Designing a minibinder against the endoribonuclease YbeY

The target is YbeY from Gammaproteobacteria, an enzyme involved in ribosomal RNA maturation.

Target sequence: MTENNNSIVLDIQASDDLVFPSSSDLINNAIIIAYEKSEISHDYSIGVTLRLVDHDEGLSINSKFNNKSNATNVLAFIGDIEQEKELGLSPPFLGDIVVCLAVVEKEASALDISVSSHFIHMVVHGFLHLLGYDHFSDEEENKMKLLENKVLAVLDERGELN

Starting binder, 92 residues: MKIEFDDKKSDEKIDELLERLKKLVEELFKKYIEDNGDNDDYAFILEFHAFRFLQRFKNLSKKGDEDIEEILEALEERLIKSFDNFPKNVRH

Backbone model:
Amino acid sequence: MTENNNSIVLDIQASDDLVFPSSSDLINNAIIIAYEKSEISHDYSIGVTLRLVDHDEGLSINSKFNNKSNATNVLAFIGDIEQEKELGLSPPFLGDIVVCLAVVEKEASALDISVSSHFIHMVVHGFLHLLGYDHFSDEEENKMKLLENKVLAVLDERGELN
Amino acid sequence: MKIEFDDKKSDEKIDELLERLKKLVEELFKKYIEDNGDNDDYAFILEFHAFRFLQRFKNLSKKGDEDIEEILEALEERLIKSFDNFPKNVRH
């Protein structure tokens, strides 16, 4: 649920066979909280796409974009919000988050945490990349992780991470 | 009282504009091949992004209150400006 002046328009996609491990309400809440906790603010709505992919599609994407031989948990495809605004696109598009369900499931099992909690963490991680956060240095990495943990803590306090 | 909709004319216009966007993608792909040689990885990358732009046009055109041709022109320019950066604009 977004506010009038700071809404995020989330387009959620999956292949026909895949089921999201978290409700759309939880996904929206996680992204809204991440946006509110971030240092980045816009006084207009922004668009985001979240796509859930299977292992084969995740492998294809990661091999073609990153020259890797394996699928990865989450990728963020970064847009250009300023260019989108200049061109009059409404809402201007921040970018795409692509999550590979099979990898998230394996990692959640290895970490002994719920698939839903791990999925939400990956969505938040991808969204922070779309906002411009990165982890090229230790300082950047710590800042990004701290923000991720703050978002997860809020959701946990609300009883939403089970 | 009966109110009739010109749904057929609207659908035909959207289809026409979708074909225009598809042709632009094809032209950009041909240009890339001419400049850089045939590359199966880049063909996948372009098709991935082209699908996303086509979906965006369809979603934005459904709002009903906006000039769909202006929306397409904006998406075309966005695509042209981002074309060279498609392989680089990914984060893990």
């Amino acid at each position: 649920m977004t506010e009038n002046n700071n809404s995020i328009v989330l387009d959620i996609q999956a292949s026909d066979d895949l089921v999201f491990p978290s409700s759309s309400d939880l996904i929206n809440n996680a992204i809204i909280i991440a946006y509110e906790k971030s240092e980045i603010s816009h006084d207009y709505s922004i668009g985001v796409t979240l796509r859930l992919v299977d292992h084969d599609e995740g492998l294809s994407i990661n091999s073609k974009f990153n020259n890797k031989s394996n699928a990865t948990n989450v990728l963020a495809f970064i847009g250009d919000i300023e260019q989108e605004k200049e061109l009059g696109l409404s809402p201007p598009f921040l970018g795409d988050i692509v999550v590979c369900l099979a990898v998230v499931e394996k990692e959640a099992s290895a970490l002994d945490i719920s698939v839903s909690s791990h999925f939400i963490h990956m969505v938040v991680h991808g969204f922070l990349h779309l906002l411009g956060y990165d982890h090229f240095s230790d300082e950047e990495e710590n800042k990004m992780k701290l923000l991720e943990n703050k978002v997860l803590a809020v959701l946990d306090e609300r009883g939403e991470l089970n | 009282m009966k109110i009739e909709f010109d749904d057929k004319k609207s659908d035909e216009k959207i289809d026409e504009l979708l074909e225009r966007l598809k042709k632009l993608v094809e032209e950009l792909f041909k240009k890339y091949i001419e400049d850089n040689g045939d590359n199966d990885d880049y063909a996948f990358i372009l098709e991935f992004h082209a699908f996303r732009f086509l979906q965006r046009f369809k979603n934005l055109s459904k709002k009903g209150d906006e000039d769909i041709e202006e929306i397409l022109e904006a998406l075309e320019e966005r695509l042209i400006k981002s074309f060279d950066n498609f392989p680089k604009n990914v984060r893990h």

The target site includes a hydrophobic patch (I61, F65, L75, F77), acidic residues (E84, D96, D134) and a stretch bearing L87, L89 and F93. The binder meets it mainly with helices 2 and 3 and its C-terminal tail. All structures and outcomes here are computed predictions, not assay results. Each round makes swaps in the parent, the best binder so far.

Round 1. The predicted effect of Q55R is much weaker binding. Binder Q55, on helix 2, only grazes target Q13, yet the arginine variant has no reliable pose. So light a contact does not explain the loss.

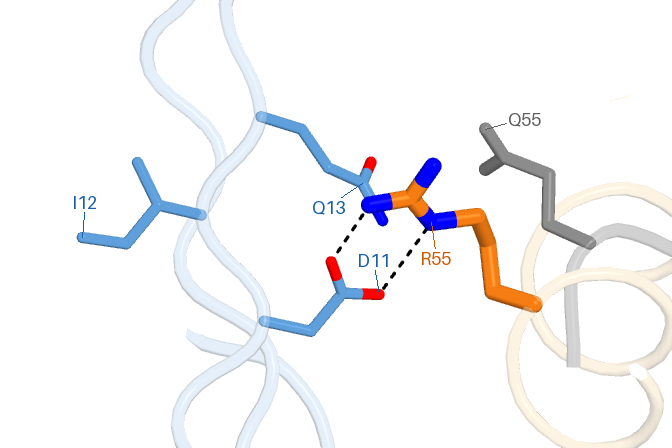
Q55R near target D11, I12 and Q13, with the old side chain gray, the new one orange and target residues blue. Each close-up shows one of several predicted models, with close polar atoms joined by dashes; the discussion ignores those that don't recur across predictions.

Round 2. Under R56Q, predicted affinity falls. Binder R56, on helix 2, forms a salt bridge with target E84 and lies against target F93. The variant cannot be placed with confidence, perhaps because neutral glutamine cannot supply that charge pair.

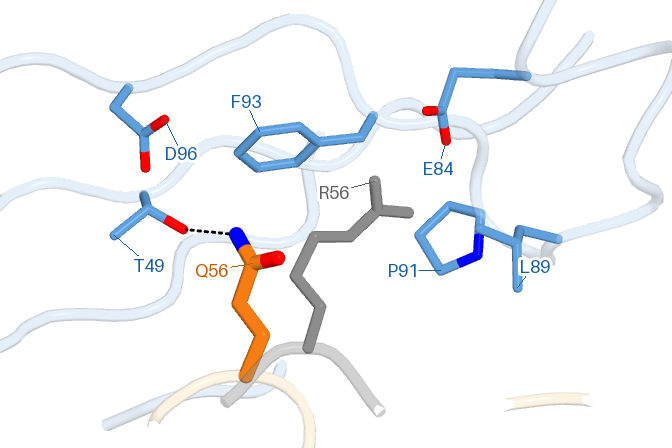
R56Q near target E84, F93 and D96.

Round 3. R91D yields a binder expected to grip less firmly than the parent. In the tail, R91 makes a backbone hydrogen bond with target A76, touches target I78 and H129, and pairs with target D134. Aspartate holds no lasting contact, and binder N89 loses its backbone bond to target I78. Repulsion from D134 may loosen the tail.

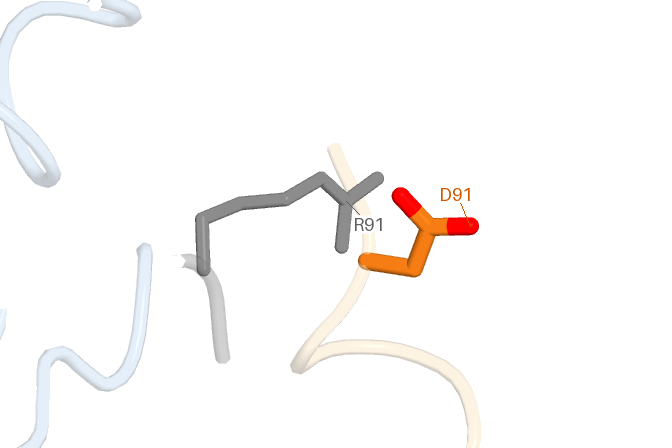
R91D, with the old binder laid onto the new pose.

Round 4. According to the prediction, the variant with I45L, F48W, E77P and R91P binds far worse. In the parent, I45 touches target F65, F48 sits in the hydrophobic patch, E77 meets target L87 and R91 holds the tail down. No credible pose remains. Proline could disrupt helix 3 or the tail's backbone bonding, but no swap can be singled out.

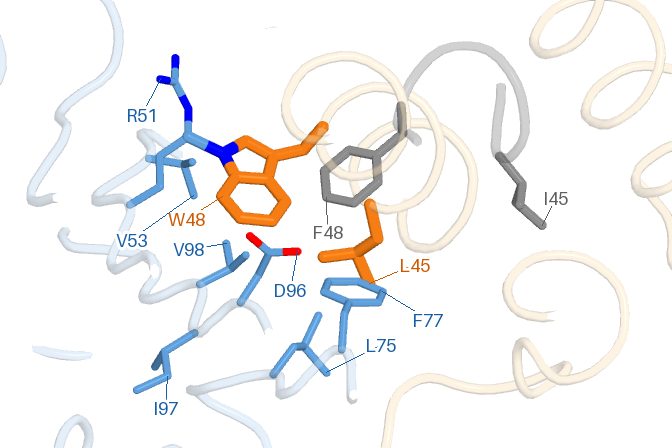
F48W and I45L, with target L75, F77 and V98.

Round 5. The expected effect of I71Y is that binding stays about as strong as before. On helix 3, tyrosine rests on target L89, which isoleucine only brushes. Contacts also appear with target I12, Q13 and R51, while binder H49 leaves target F65. More contact brings no clear benefit, and the parent stays.

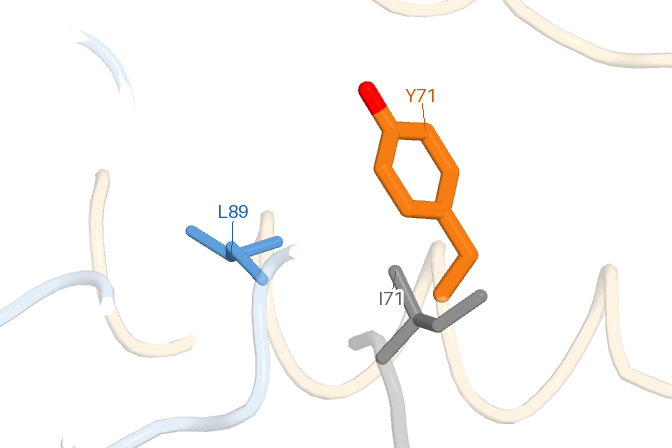
I71Y beside target L89.

Round 6. Under R52Y, Q55K, R56Y and E66N together, modelled affinity drops sharply, and the pose becomes uncertain. Binder Q55 and E66 have only faint contacts to lose, but R52 and R56 form salt bridges with target D96 and E84. Losing the R56 charge would fit round 2, though these swaps cannot be separated.

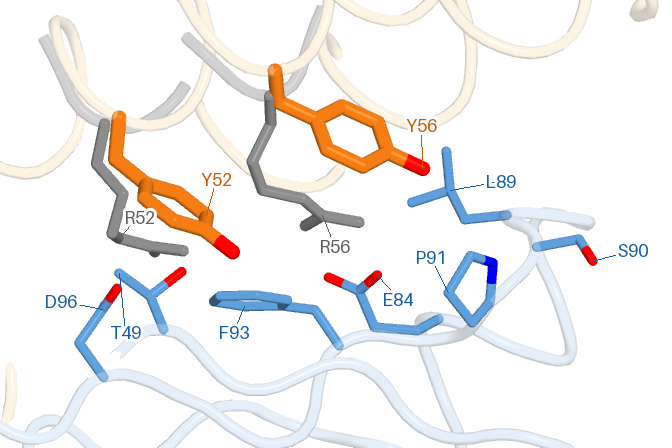
R52Y and R56Y laid onto the earlier pose, near target E84, F93 and D96.

Round 7. Combining H49Y, A74Y, K81S and N89M yields a weaker predicted grip, and the pose shifts. Binder Y49 meets target F77 instead of F65, and Y74 hydrogen-bonds to target E84. However, binder S81 loses target Q83, and M89 trades a backbone bond with target I78 for contact with target L75. The new contacts apparently fail to repay the lost ones.

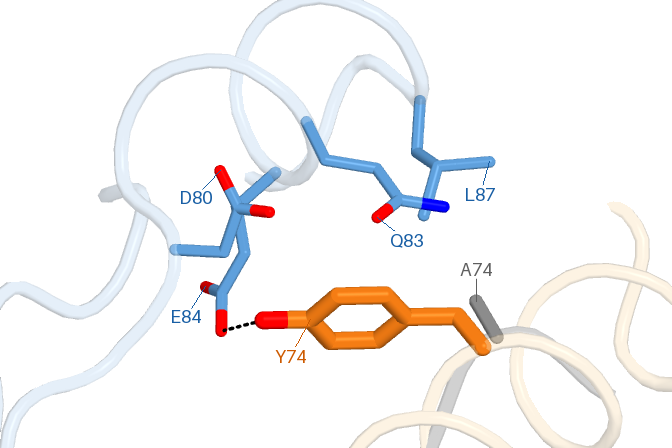
A74Y near target Q83, E84 and L87, with the old binder laid onto the new pose.

Round 8. The variant with F48L, R56L, K63V and A74L is predicted to bind far worse and has no dependable pose. It shrinks binder F48 in the hydrophobic patch, removes the R56 charge, forfeits K63's hydrogen bond to the target S90 backbone and enlarges A74 beside target L87 and L89. Any of these could contribute.

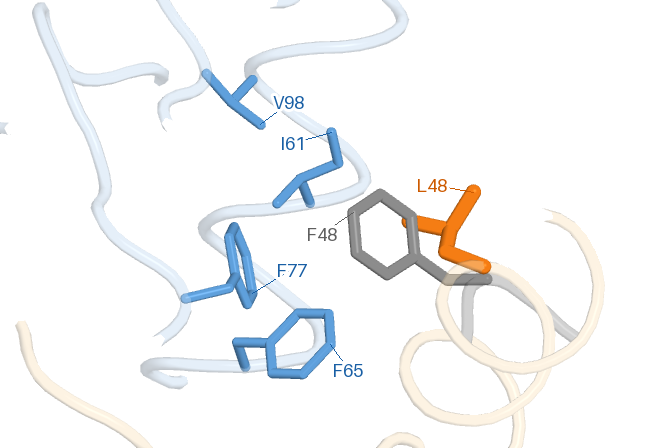
F48L laid onto the earlier pose, near target I61, F65, F77 and V98.

Round 9. The computed effect of R56F is much weaker binding, with no trustworthy pose. A ring might seem suited to target F93, but it cannot pair with target E84. Polar and aromatic replacements both fare badly, suggesting that this position needs arginine's charge and reach.

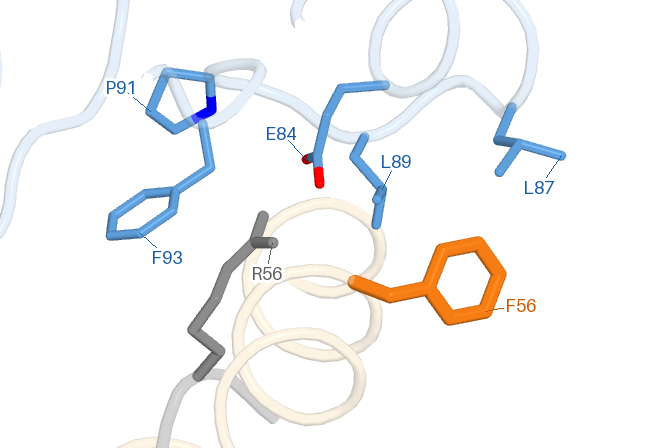
R56F laid onto the earlier pose, near target E84 and F93.

Round 10. Under R78F, computed affinity falls steeply. Binder R78, on helix 3, hydrogen-bonds to target Q83, pairs with target E84 and touches target L87. The variant finds no convincing placement; a bulky, rigid ring may fit this largely polar spot poorly.

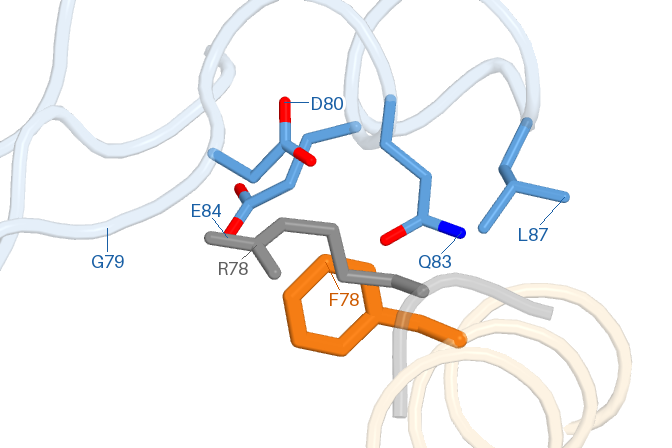
R78F near target Q83, E84 and L87.

Round 11. I45A yields a binder modelled to grip more firmly, and it becomes the parent. Alanine, on helix 2, still touches target F65. Binder F48 leaves target F65 and gains V98, binder R52 reaches target F77, and binder K81 pairs with target D80. Despite a few lost contacts, the smaller side chain may let the helix settle better.

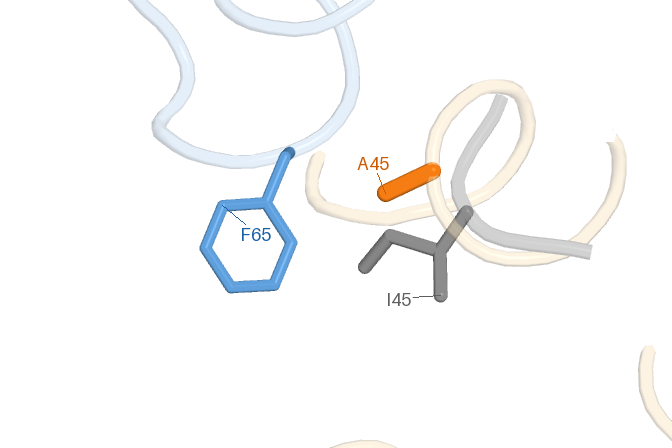
I45A beside target F65, with the old binder laid onto the new pose.

Round 12. According to the prediction, R91H binds far worse than the new parent. Histidine keeps the backbone bond to target A76 and the contacts with target I78 and H129, but loses target F136 and the D134 salt bridge. The pair between binder K81 and target D80 also goes. With round 3, this points to a need for a long, positive side chain.

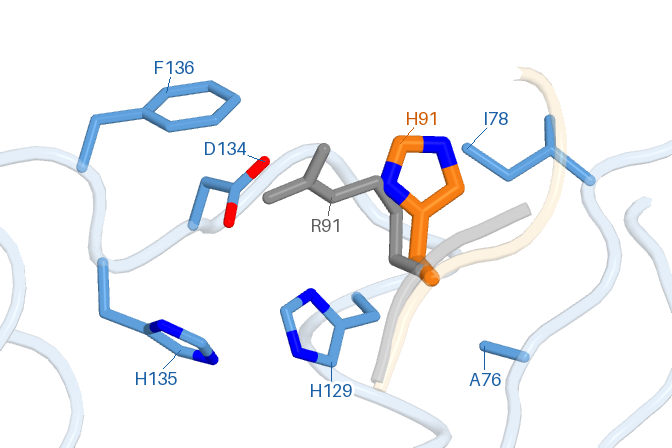
R91H near target A76, I78, H129, D134 and F136.

Round 13. The predicted effect of H49N is stronger binding, and the swap is carried forward. In this parent, H49 on helix 2 leans on target F77, which asparagine only skims. The contacts do not explain the gain, though relief of crowding is possible.

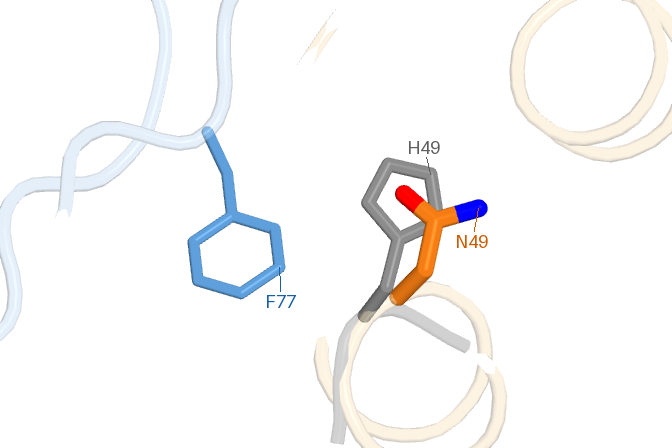
H49N beside target F77.

Round 14. Under N59Y, E66Q, R78V and L79M, predicted affinity rises, and all four enter the parent. Binder Y59, on helix 2, covers target V9, D11 and F93, where asparagine makes little contact. In the following loop, Q66 hydrogen-bonds to the backbone of target G88 and S90, whereas glutamate has no stable partner. Binder V78 gives up arginine's salt bridge and hydrogen bond but still touches target Q83 and E84. Position 79 makes no steady contact either way. Credit belongs to the group, though the R78 charge is evidently dispensable here.

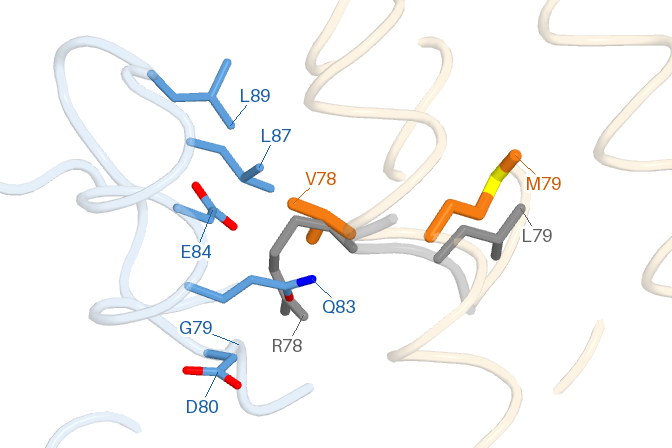
R78V and L79M, with target Q83, E84 and L87.

Round 15. Q55R now yields a binder expected to grip about as firmly as the parent, which is retained. Arginine keeps glutamine's contact with target Q13 and adds target R51, but that brings like charges together. The contrast with round 1 shows that a swap's effect depends on the surrounding design.

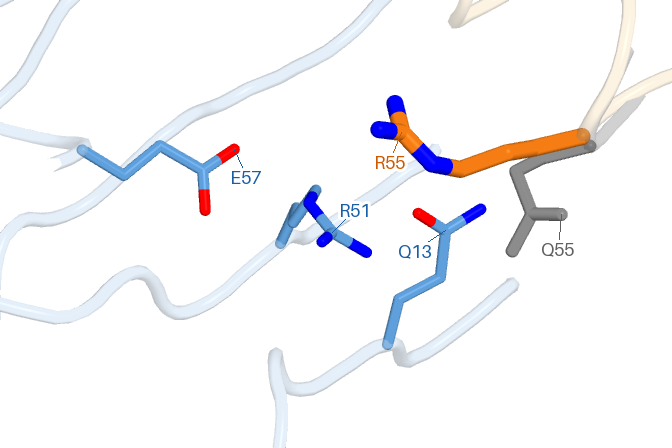
Q55R near target Q13, R51 and E57.

Round 16. According to the prediction, R52L binds much like the parent, so it is not adopted. Leucine loses the salt bridge to target D96, yet still touches target D96 and F77 and adds target R51. Nonpolar packing seems able to stand in for the charge here.

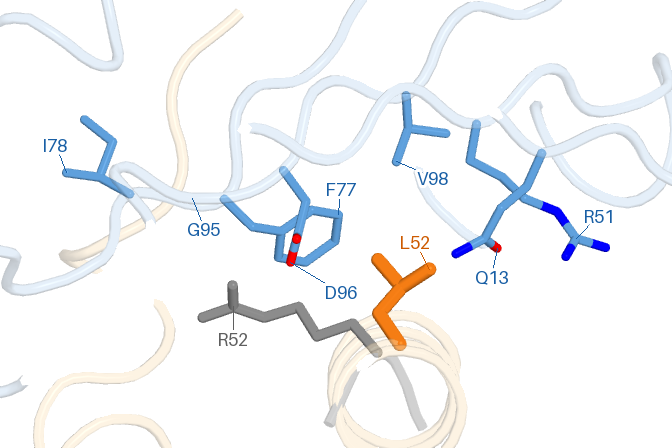
R52L near target R51, F77 and D96.

The best design comes from round 14 and carries I45A, H49N, N59Y, E66Q, R78V and L79M. It is predicted to bind far better than the start, with a confidently modelled interface.

Final sequence: MKIEFDDKKSDEKIDELLERLKKLVEELFKKYIEDNGDNDDYAFALEFNAFRFLQRFKYLSKKGDQDIEEILEALEEVMIKSFDNFPKNVRH

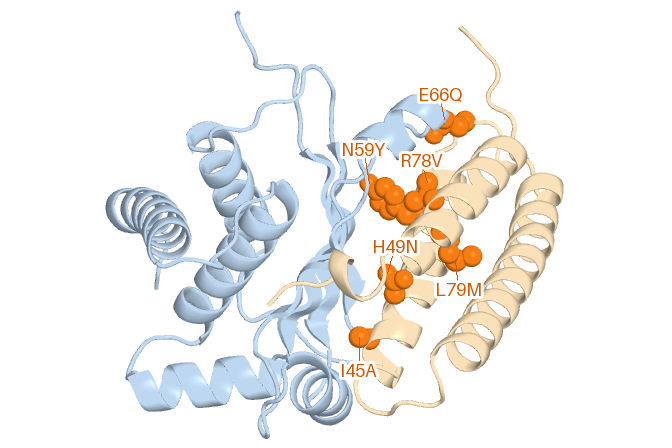
The final complex, with the target pale blue, the binder pale orange and side chains that differ from the start as orange spheres.

The predictions favor arginine at binder positions 56 and 91, facing target E84 and D134, with the tail's backbone bonded to target A76 and I78. Binder F44, F48 and V90 cover the hydrophobic patch, although no round tests them alone. Beside them, smaller side chains do better: alanine at 45 and asparagine at 49. Tyrosine at 59, glutamine at 66 and valine at 78 are favored as part of a group, while position 52 accepts arginine or leucine. The predictions argue against replacing R56 or R91, placing phenylalanine at 78, or assuming that more contact means tighter predicted binding.